Minibinder variants against an Actinomycetota asparaginase

The starting design was a helical minibinder of 93 residues that sat against an asparaginase from Actinomycetota, mainly through its first and fourth helices. All structures and binding effects described here were computed, not measured.

Target sequence: MTADQPTSTADITVLATGGTIDKIYAIAGQLEIGPPAAQRLLEALTTDLRIELRSVLAKDSLDLTPADRRTLADALDEVGTRSVVITHGTDTLAETAGYLDEHGAGTAKVVVLTGALQPAAMAVSDAALNLGAALMASQMLEAGVYVCMGGRVFPAGTVRKDPSTGRFLRTSPPAGRTRRHA

Starting binder: GKLEEIEALQYESFLYVSQGSVQAAEKGQVVFEQAARLVAQYGTPEERAIARKIQASFPAYFKSEGDEARQIAKQIRKDLQAINQLVKAAIDS

The two are predicted to dock like this:
Amino acid sequence: MTADQPTSTADITVLATGGTIDKIYAIAGQLEIGPPAAQRLLEALTTDLRIELRSVLAKDSLDLTPADRRTLADALDEVGTRSVVITHGTDTLAETAGYLDEHGAGTAKVVVLTGALQPAAMAVSDAALNLGAALMASQMLEAGVYVCMGGRVFPAGTVRKDPSTGRFLRTSPPAGRTRRHA
Amino acid sequence: GKLEEIEALQYESFLYVSQGSVQAAEKGQVVFEQAARLVAQYGTPEERAIARKIQASFPAYFKSEGDEARQIAKQIRKDLQAINQLVKAAIDS
């Protein structure tokens, strides 16, 4: 709390959902999703930003159900900050971004989804870079839903994970590939 | 020892497969083949059976795409965890 700022509001909210970014080496000899890695990454950041962190889900993105995505959307509705970062598994990250966009999450908020290809707990990981870029993007962009991965920012619905390389790439609009068959 | 070497190779394969791309899974397969050779020599029948399942799953993954590929990669990770739990238990005994 400082004399020149209200003490009642955070600047950014981080919502954690699991994925590779949160995997740790467990005692039983397996990689499992642990506490949100964003906690330690944010503690390492020397900053005056007030960042709130909430664990909403703790799942591999391939295990997410429509009900899980609804839970995430409901959590977003409760967030009081304009800037929101979501940490998420990379395999269905673009799908969740599209879901949130279609359900209006970006009407008044800047919602930036990110993740990591390597667990944050590993000595060499993309997690800190992606989280840092997402924090900046959430403060600088117009209201909307975005994916921030690999040094790039993409509006929801314009990005896919390339199955060959794992890179997040701008999509071409699909001809006749809409979600509706009728 | 050999069991610790198997454990390390299986986790390296797991990390590669977890990246969710064909290029990473190719590296995961190469690493897993090293583990499978050691499992063939030093592993239990149960561990060998799981290793053969994993070995068969990689070609299936490379021939698939979309949701099918994602589900095969998920199964490979599950089987890698299962065999590694057995190996870890043997190391600890």
């Amino acid at each position: 709390m400082t004399a020149d700022q209200p003490t009642s509001t955070a600047d950014i909210t981080v919502l954690a959902t699991g994925g590779t970014i949160d995997k740790i080496y467990a005692i039983a000899g397996q990689l499992e999703i642990g506490p949100p890695a964003a906690q330690r990454l944010l503690e390492a950041l020397t900053t005056d930003l007030r960042i709130e962190l909430r664990s909403v889900l703790a799942k591999d993105s391939l295990d997410l159900t429509p009900a899980d995505r609804r839970t995430l959307a409901d959590a977003l509705d409760e967030v009081g900050t304009r800037s929101v970062v979501i940490t998420h598994g990379t395999d269905t990250l673009a799908e969740t971004a599209g879901y949130l966009d279609e359900h209006g999450a970006g009407t008044a908020k800047v919602v930036v989804l990110t993740g990591a290809l390597q667990p944050a707990a590993m000595a060499v990981s993309d997690a800190a870079l992606n989280l840092g870029a997402a924090l900046m993007a959430s403060q600088m962009l117009e209201a909307g839903v975005y994916v921030c991965m690999g040094g790039r920012v993409f509006p929801a619905g314009t990005v896919r994970k390339d199955p060959s390389t794992g890179r997040f790439l701008r999509t071409s609009p699909p001809a006749g590939r809409t979600r509706r068959h009728a | 020892g050999k069991l610790e070497e198997i454990e390390a190779l299986q986790y390296e394969s797991f990390l590669y497969v977890s990246q969710g791309s064909v290029q990473a899974a190719e590296k995961g397969q190469v690493v897993f083949e090293q583990a499978a050779r050691l499992v063939a020599q030093y592993g239990t029948p149960e561990e060998r059976a799981i290793a053969r399942k994993i070995q068969a799953s990689f070609p299936a993954y490379f021939k698939s795409e979309g949701d099918e590929a994602r589900q095969i990669a998920k199964q490979i990770r599950k089987d890698l965890q299962a065999i590694n739990q057995l190996v870890k238990a043997a190391i600890d005994s």

Binder helix 1 ran past target Tyr25, Leu31, Leu117, Pro119 and Met122. The following loop and the start of helix 2 met the target loop from Pro163 to Thr165. Helix 4 presented basic side chains near target Asp60, Asp63 and Asp91, then continued to target Gly29 and Gln30. Each variant was made from and compared with the baseline, meaning the best design up to that point.

The first variant was Phe14Arg+Leu15Gln+Gln81Ile. Binder Phe14 had rested on target Leu31 and binder Leu15 on target Pro119 and Met122, while binder Gln81 grazed target Gln30 and Leu31. In the prediction, the combination appeared to impair binding severely. No reliable pose emerged. Putting polar groups against a hydrophobic patch was a plausible cause, although the mutations were not tested separately.

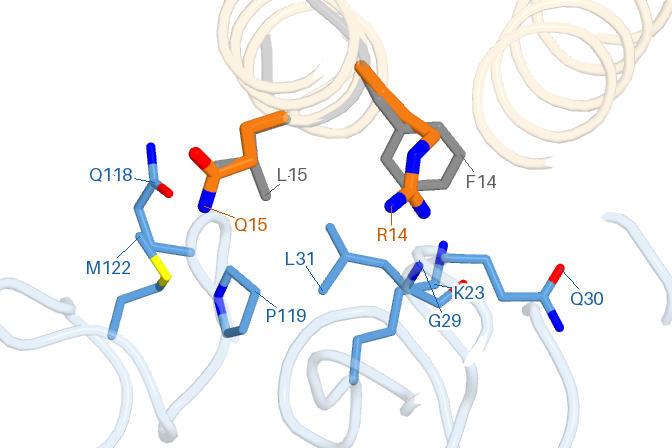
Leu15Gln and Phe14Arg overlaid on the earlier pose near target Leu31, Pro119 and Met122, with old side chains gray, new ones orange and target residues blue. Here and below, any dashes link polar atoms that lie close in one sampled model; only those that persist from model to model count as bonds in the text.

Arg70Tyr replaced a helix 4 arginine that lay against target Leu62 and hydrogen-bonded to the backbone of target Asp91. With this mutation, predicted binding went down sharply. The binder could not be placed with confidence. A flexible, positive side chain probably suited these acidic surroundings better than a neutral ring.

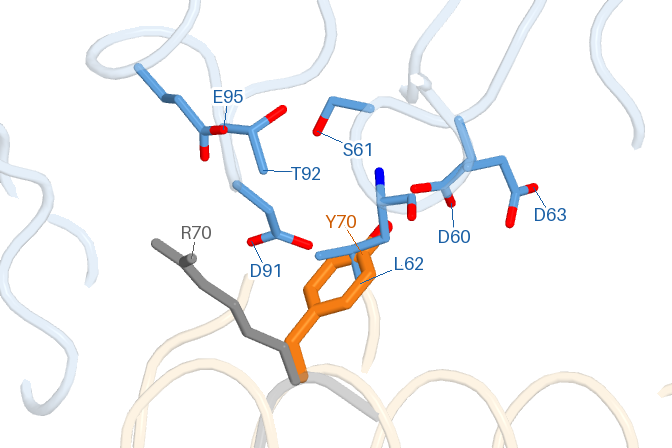
Arg70Tyr overlaid on the earlier pose near target Leu62, Asp63 and Asp91.

Ser18Asp changed a helix 1 serine that only brushed target Thr20 and Lys23. The predicted verdict was improved binding, and the variant became the baseline. The aspartate fitted against both residues, forming a hydrogen bond to the threonine and a salt bridge with the lysine. These gains seemingly outweighed the loss of the salt bridge between binder Arg77 and target Asp60.

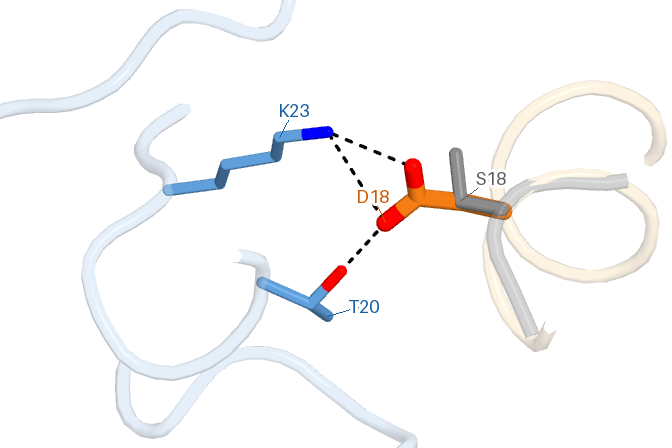
Ser18Asp beside target Thr20 and Lys23.

Tyr11Phe+Ser21Leu+Lys74Asp altered a tyrosine lying on target Tyr25, Leu31 and Met122, a loop serine touching target Thr165, and a lysine paired with target Asp63. The variant was predicted to perform far worse than the baseline. It had no dependable pose. Turning a salt bridge into an encounter between two acids was one likely cost, but the other mutations could have contributed.

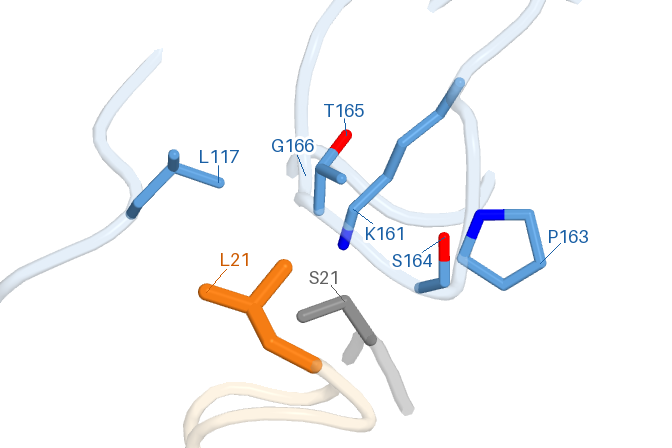
Ser21Leu near target Pro163, Ser164 and Thr165.

In Gln19His+Lys88Leu, the helix 1 glutamine had touched target Leu117 and bonded through its own backbone to target Lys161, while the helix 4 lysine had touched target Gly29. Weaker binding was computed for the pair. Both replacements kept those contacts, and binder Arg77 regained its bridge to target Asp60, so the contacts did not explain the decline.

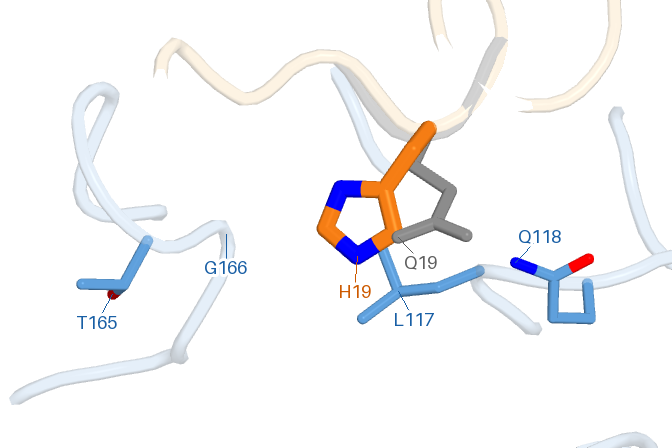
Gln19His near target Leu117, Gln118 and Thr165.

Arg70Tyr was tried again, now alongside binder Asp18. In this baseline the arginine formed a salt bridge with target Glu95 as well as contacting target Leu62 and Asp91. The mutation appeared to impair modelled binding. Tyrosine stayed against the leucine and hydrogen-bonded to target Asp63, which probably did not repay the lost salt bridge and backbone bond.

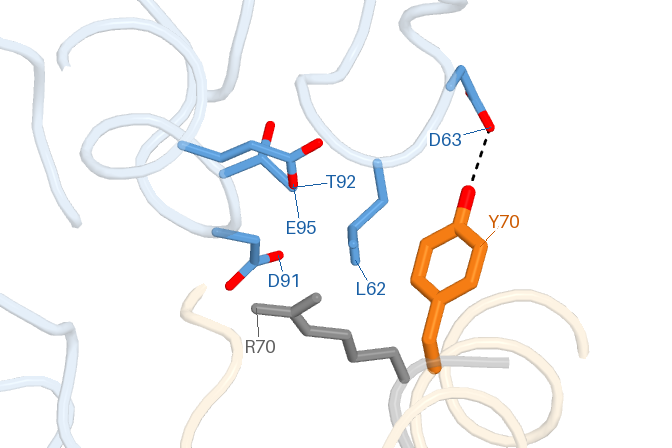
Arg70Tyr among target Leu62, Asp63, Asp91 and Glu95.

Gly20Lys added a side chain in the loop after helix 1, where glycine made only glancing contact with target Asp91, Lys161 and Pro163. When this change was made, predicted binding fell steeply. No trustworthy pose was obtained. The turn may have needed glycine's small size or its backbone freedom.

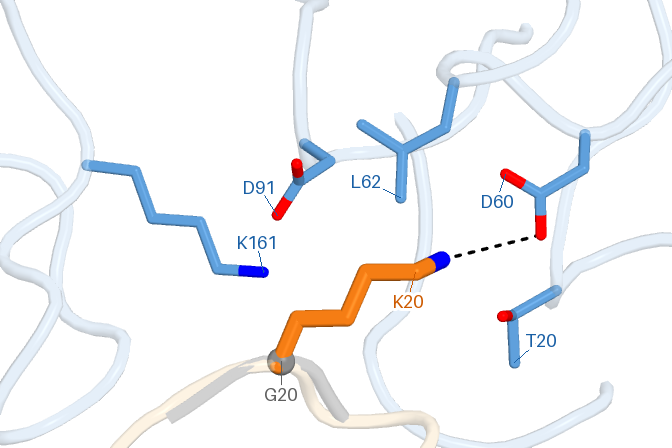
Gly20Lys near target Asp60, Asp91 and Lys161.

Lys88Thr shortened the residue late in helix 4 that leaned on target Gly29. The computed verdict was roughly steady binding, and the mutation was not kept. Threonine only skimmed target Ala28 and Gly29. Binder Tyr11 gained packing and a hydrogen bond with that glycine, while binder Glu7 and Asn84 lost their bonds to target Tyr25, so the effects may have cancelled.

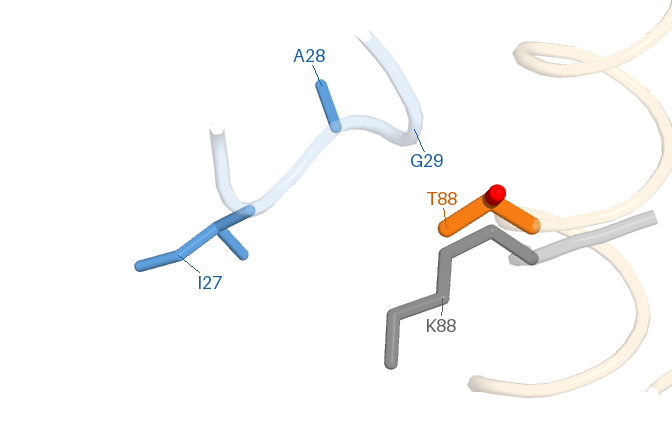
Lys88Thr beside target Ile27, Ala28 and Gly29.

Gln19Met exchanged the glutamine that contacted target Leu117 and Lys161 for a nonpolar residue of similar length. The variant was predicted to perform about on par with the baseline, which stayed unchanged. Methionine preserved both contacts, presumably because it could cover the leucine equally well and the bond to the lysine used the binder's main chain.

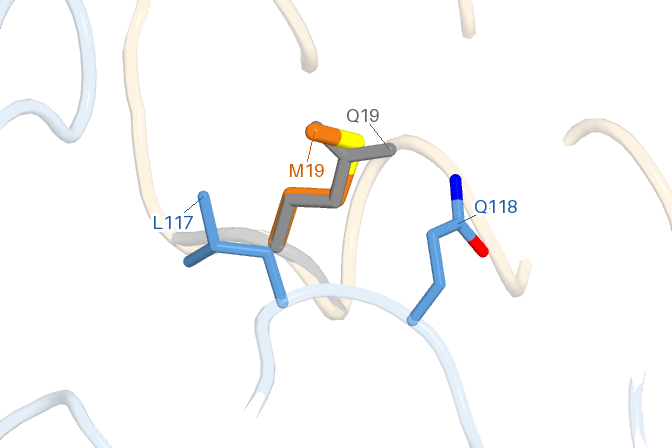
Gln19Met beside target Leu117 and Gln118.

Gln81Asn removed one methylene from a helix 4 side chain that, in this baseline, hydrogen-bonded to the backbone of target Leu31. Much tighter binding was computed, and the mutation was carried forward. Asparagine kept the bond and also settled against target Gln30. The shorter amide probably allowed a closer fit, with less flexibility to give up on binding.

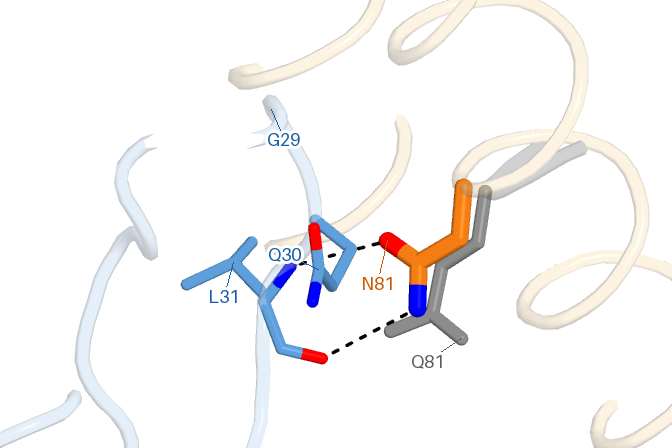
Gln81Asn beside target Gly29, Gln30 and Leu31.

Leu15Val+Asn81Gly removed that asparagine side chain and trimmed the helix 1 leucine that covered target Leu31, Pro119 and Met122. Together they appeared to weaken predicted binding greatly. Valine reached only target Met122, glycine lost the hydrogen bond and scarcely met target Gln30, and binder Tyr11 came off target Met122. Thinner contact along both helices was the likely cause.

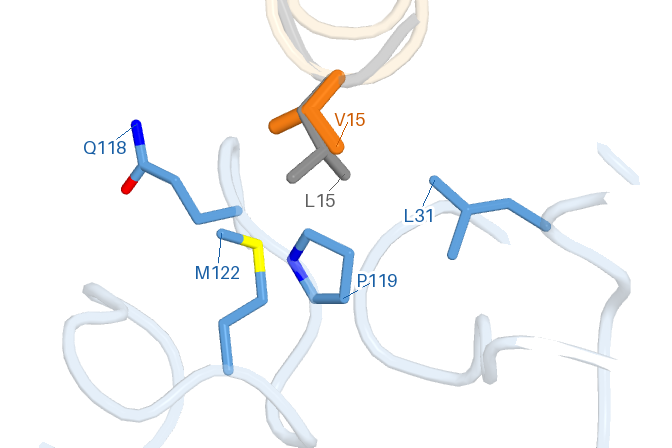
Leu15Val facing target Leu31, Pro119 and Met122.

Gly20Trp put a large ring at the loop glycine that had grazed target Asp91, Lys161 and Pro163. With tryptophan there, predicted binding dropped a long way. The new residue pressed against target Asp91 and Lys161, but binder Glu7 lost its packing and binder Asn84 its hydrogen bond at target Tyr25. As with lysine, extra bulk in the turn may have disturbed how the whole binder sat.

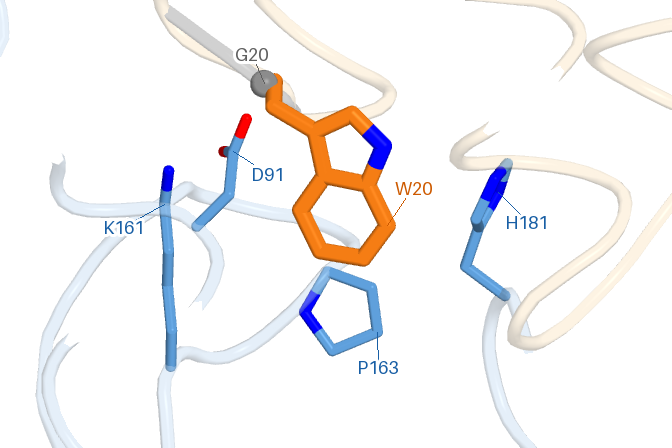
Gly20Trp near target Asp91, Lys161 and Pro163.

Glu7Arg+Phe14Leu+Asp18Lys changed the helix 1 residues that engaged, respectively, target Tyr25, target Leu31, and target Thr20 and Lys23. The predicted verdict was much worse binding. The model gave no convincing placement. A lysine facing target Lys23 would be expected to replace attraction with repulsion, though its share of the loss was not isolated.

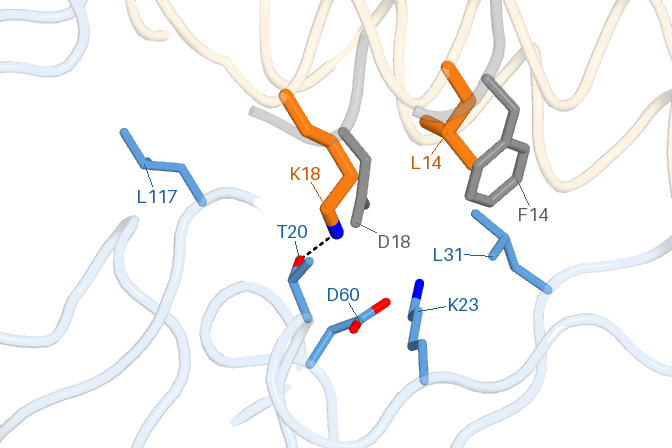
Asp18Lys and Phe14Leu near target Thr20, Lys23 and Leu31.

Asp18Gln neutralized and lengthened the aspartate, which bonded to target Thr20 and Lys23 but also lay near the like charge of target Asp60. This variant performed far below the baseline in the prediction. Glutamine merely touched the threonine, with no hydrogen bond or salt bridge, and binder Glu7 no longer packed against target Tyr25. The aspartate's bonds were apparently worth more than any relief from repulsion.

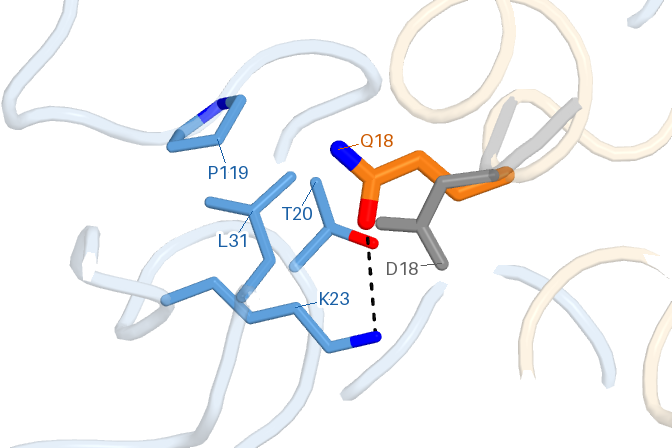
Asp18Gln beside target Thr20 and Lys23.

Phe14Tyr+Gln85Ala added a hydroxyl to the ring resting on target Leu31 and cut back a helix 4 glutamine that touched and hydrogen-bonded to target Gln30. Tighter binding was computed, and both mutations entered the baseline. Tyrosine kept the leucine contact and added a hydrogen bond to target Lys23, while alanine still touched target Gln30 without bonding. The new bond could explain the gain, but neither mutation was tested alone.

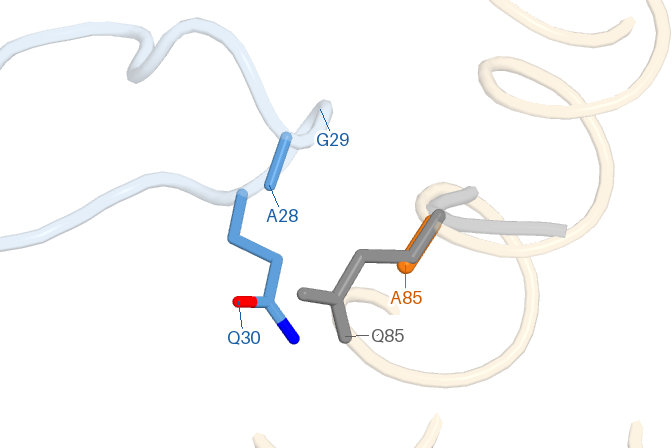
Gln85Ala beside target Ala28, Gly29 and Gln30.

In Tyr11Ile+Val22Arg+Gln41Arg, the tyrosine had covered target Tyr25, Leu31 and Met122. In helix 2, the valine had made backbone hydrogen bonds with target Pro163 and Ser164, and the glutamine had no lasting target contact. The set appeared to improve predicted binding and became the baseline. Isoleucine touched only target Tyr25, binder Arg22 kept the valine's contacts, binder Arg41 made no steady ones, and binder Lys88 left target Ala28. The contacts offered no clear reason for the gain.

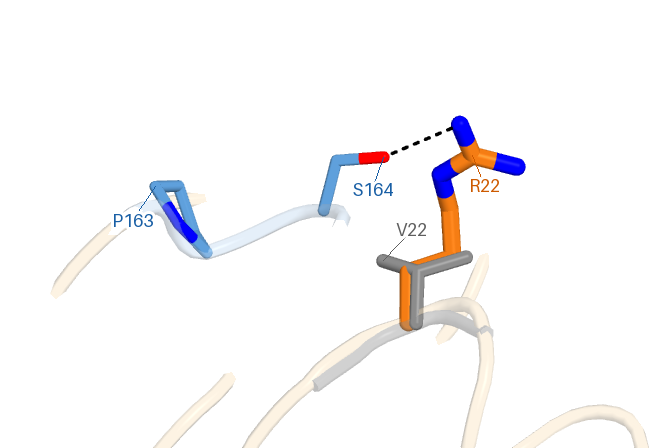
Val22Arg beside target Pro163 and Ser164.

Arg22Val+Ala85Pro restored valine beside target Pro163 and Ser164 and replaced the alanine touching target Gln30. Once both were made, predicted binding went down heavily. Valine kept the backbone bonds and proline touched target Gly29 and Gln30, while binder Gln23 lost its packing against target Ser164. Proline lacks an amide hydrogen and may have distorted helix 4, although losing the arginine could also have mattered.

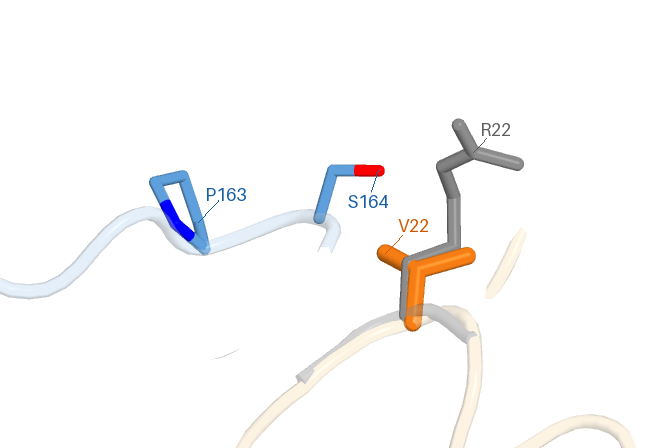
Arg22Val beside target Pro163 and Ser164.

Asn84Tyr replaced a helix 4 amide that hydrogen-bonded to target Tyr25 and the backbone of target Gly29. The computed verdict was greatly worsened binding. The ring lay against target Tyr25, Gly29 and Gln30 but made neither bond. Binder Glu7 lost its hold on target Tyr25 and binder Ala85 came off target Gln30, suggesting that the ring crowded out its neighbors.

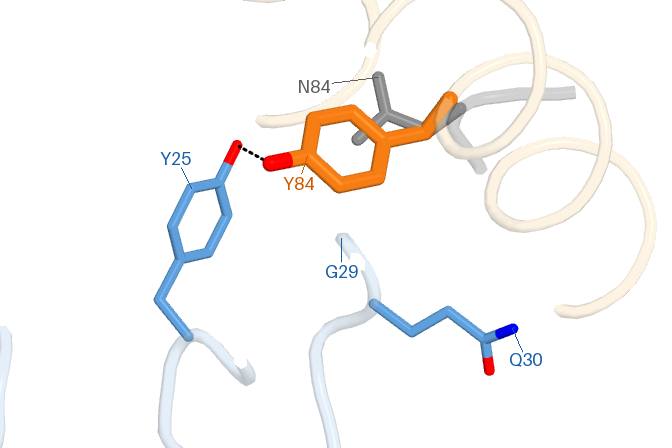
Asn84Tyr among target Tyr25, Gly29 and Gln30.

The best design overall carried Tyr11Ile+Phe14Tyr+Ser18Asp+Val22Arg+Gln41Arg+Gln81Asn+Gln85Ala. It was predicted to bind far better than the start, with a confidently modelled interface.

Final binder: GKLEEIEALQIESYLYVDQGSRQAAEKGQVVFEQAARLVARYGTPEERAIARKIQASFPAYFKSEGDEARQIAKQIRKDLNAINALVKAAIDS

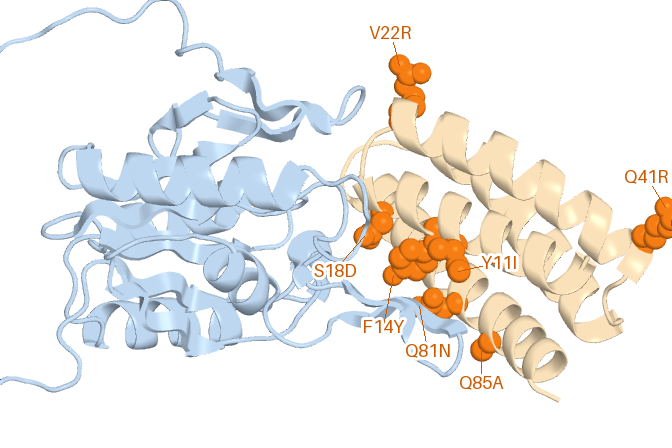
The final complex, with the target pale blue, the binder pale orange and side chains that differ from the start shown as orange spheres.

On binder helix 1, the predictions favored an aspartate at position 18 to engage target Thr20 and Lys23. Combined mutations also suggested an aromatic ring at 14, preferably tyrosine, and a full-length leucine at 15 over the target's hydrophobic patch. On helix 4, they favored short amides at 81 and 84, bonding to the target backbone at Leu31 and Gly29, and arginine at 70 near the target's acidic residues, where binder Lys74 and Arg77 also formed salt bridges. Between these helices, glycine was preferred at 20, and binder positions 22 and 23 held the target loop around Ser164 largely through their backbones. Methionine at 19 and threonine at 88 were tolerated. The predictions argued against bulk at binder positions 20 and 84, against removing the charge at 18 or 70, and, less directly, against an acid at 74 or a proline at 85.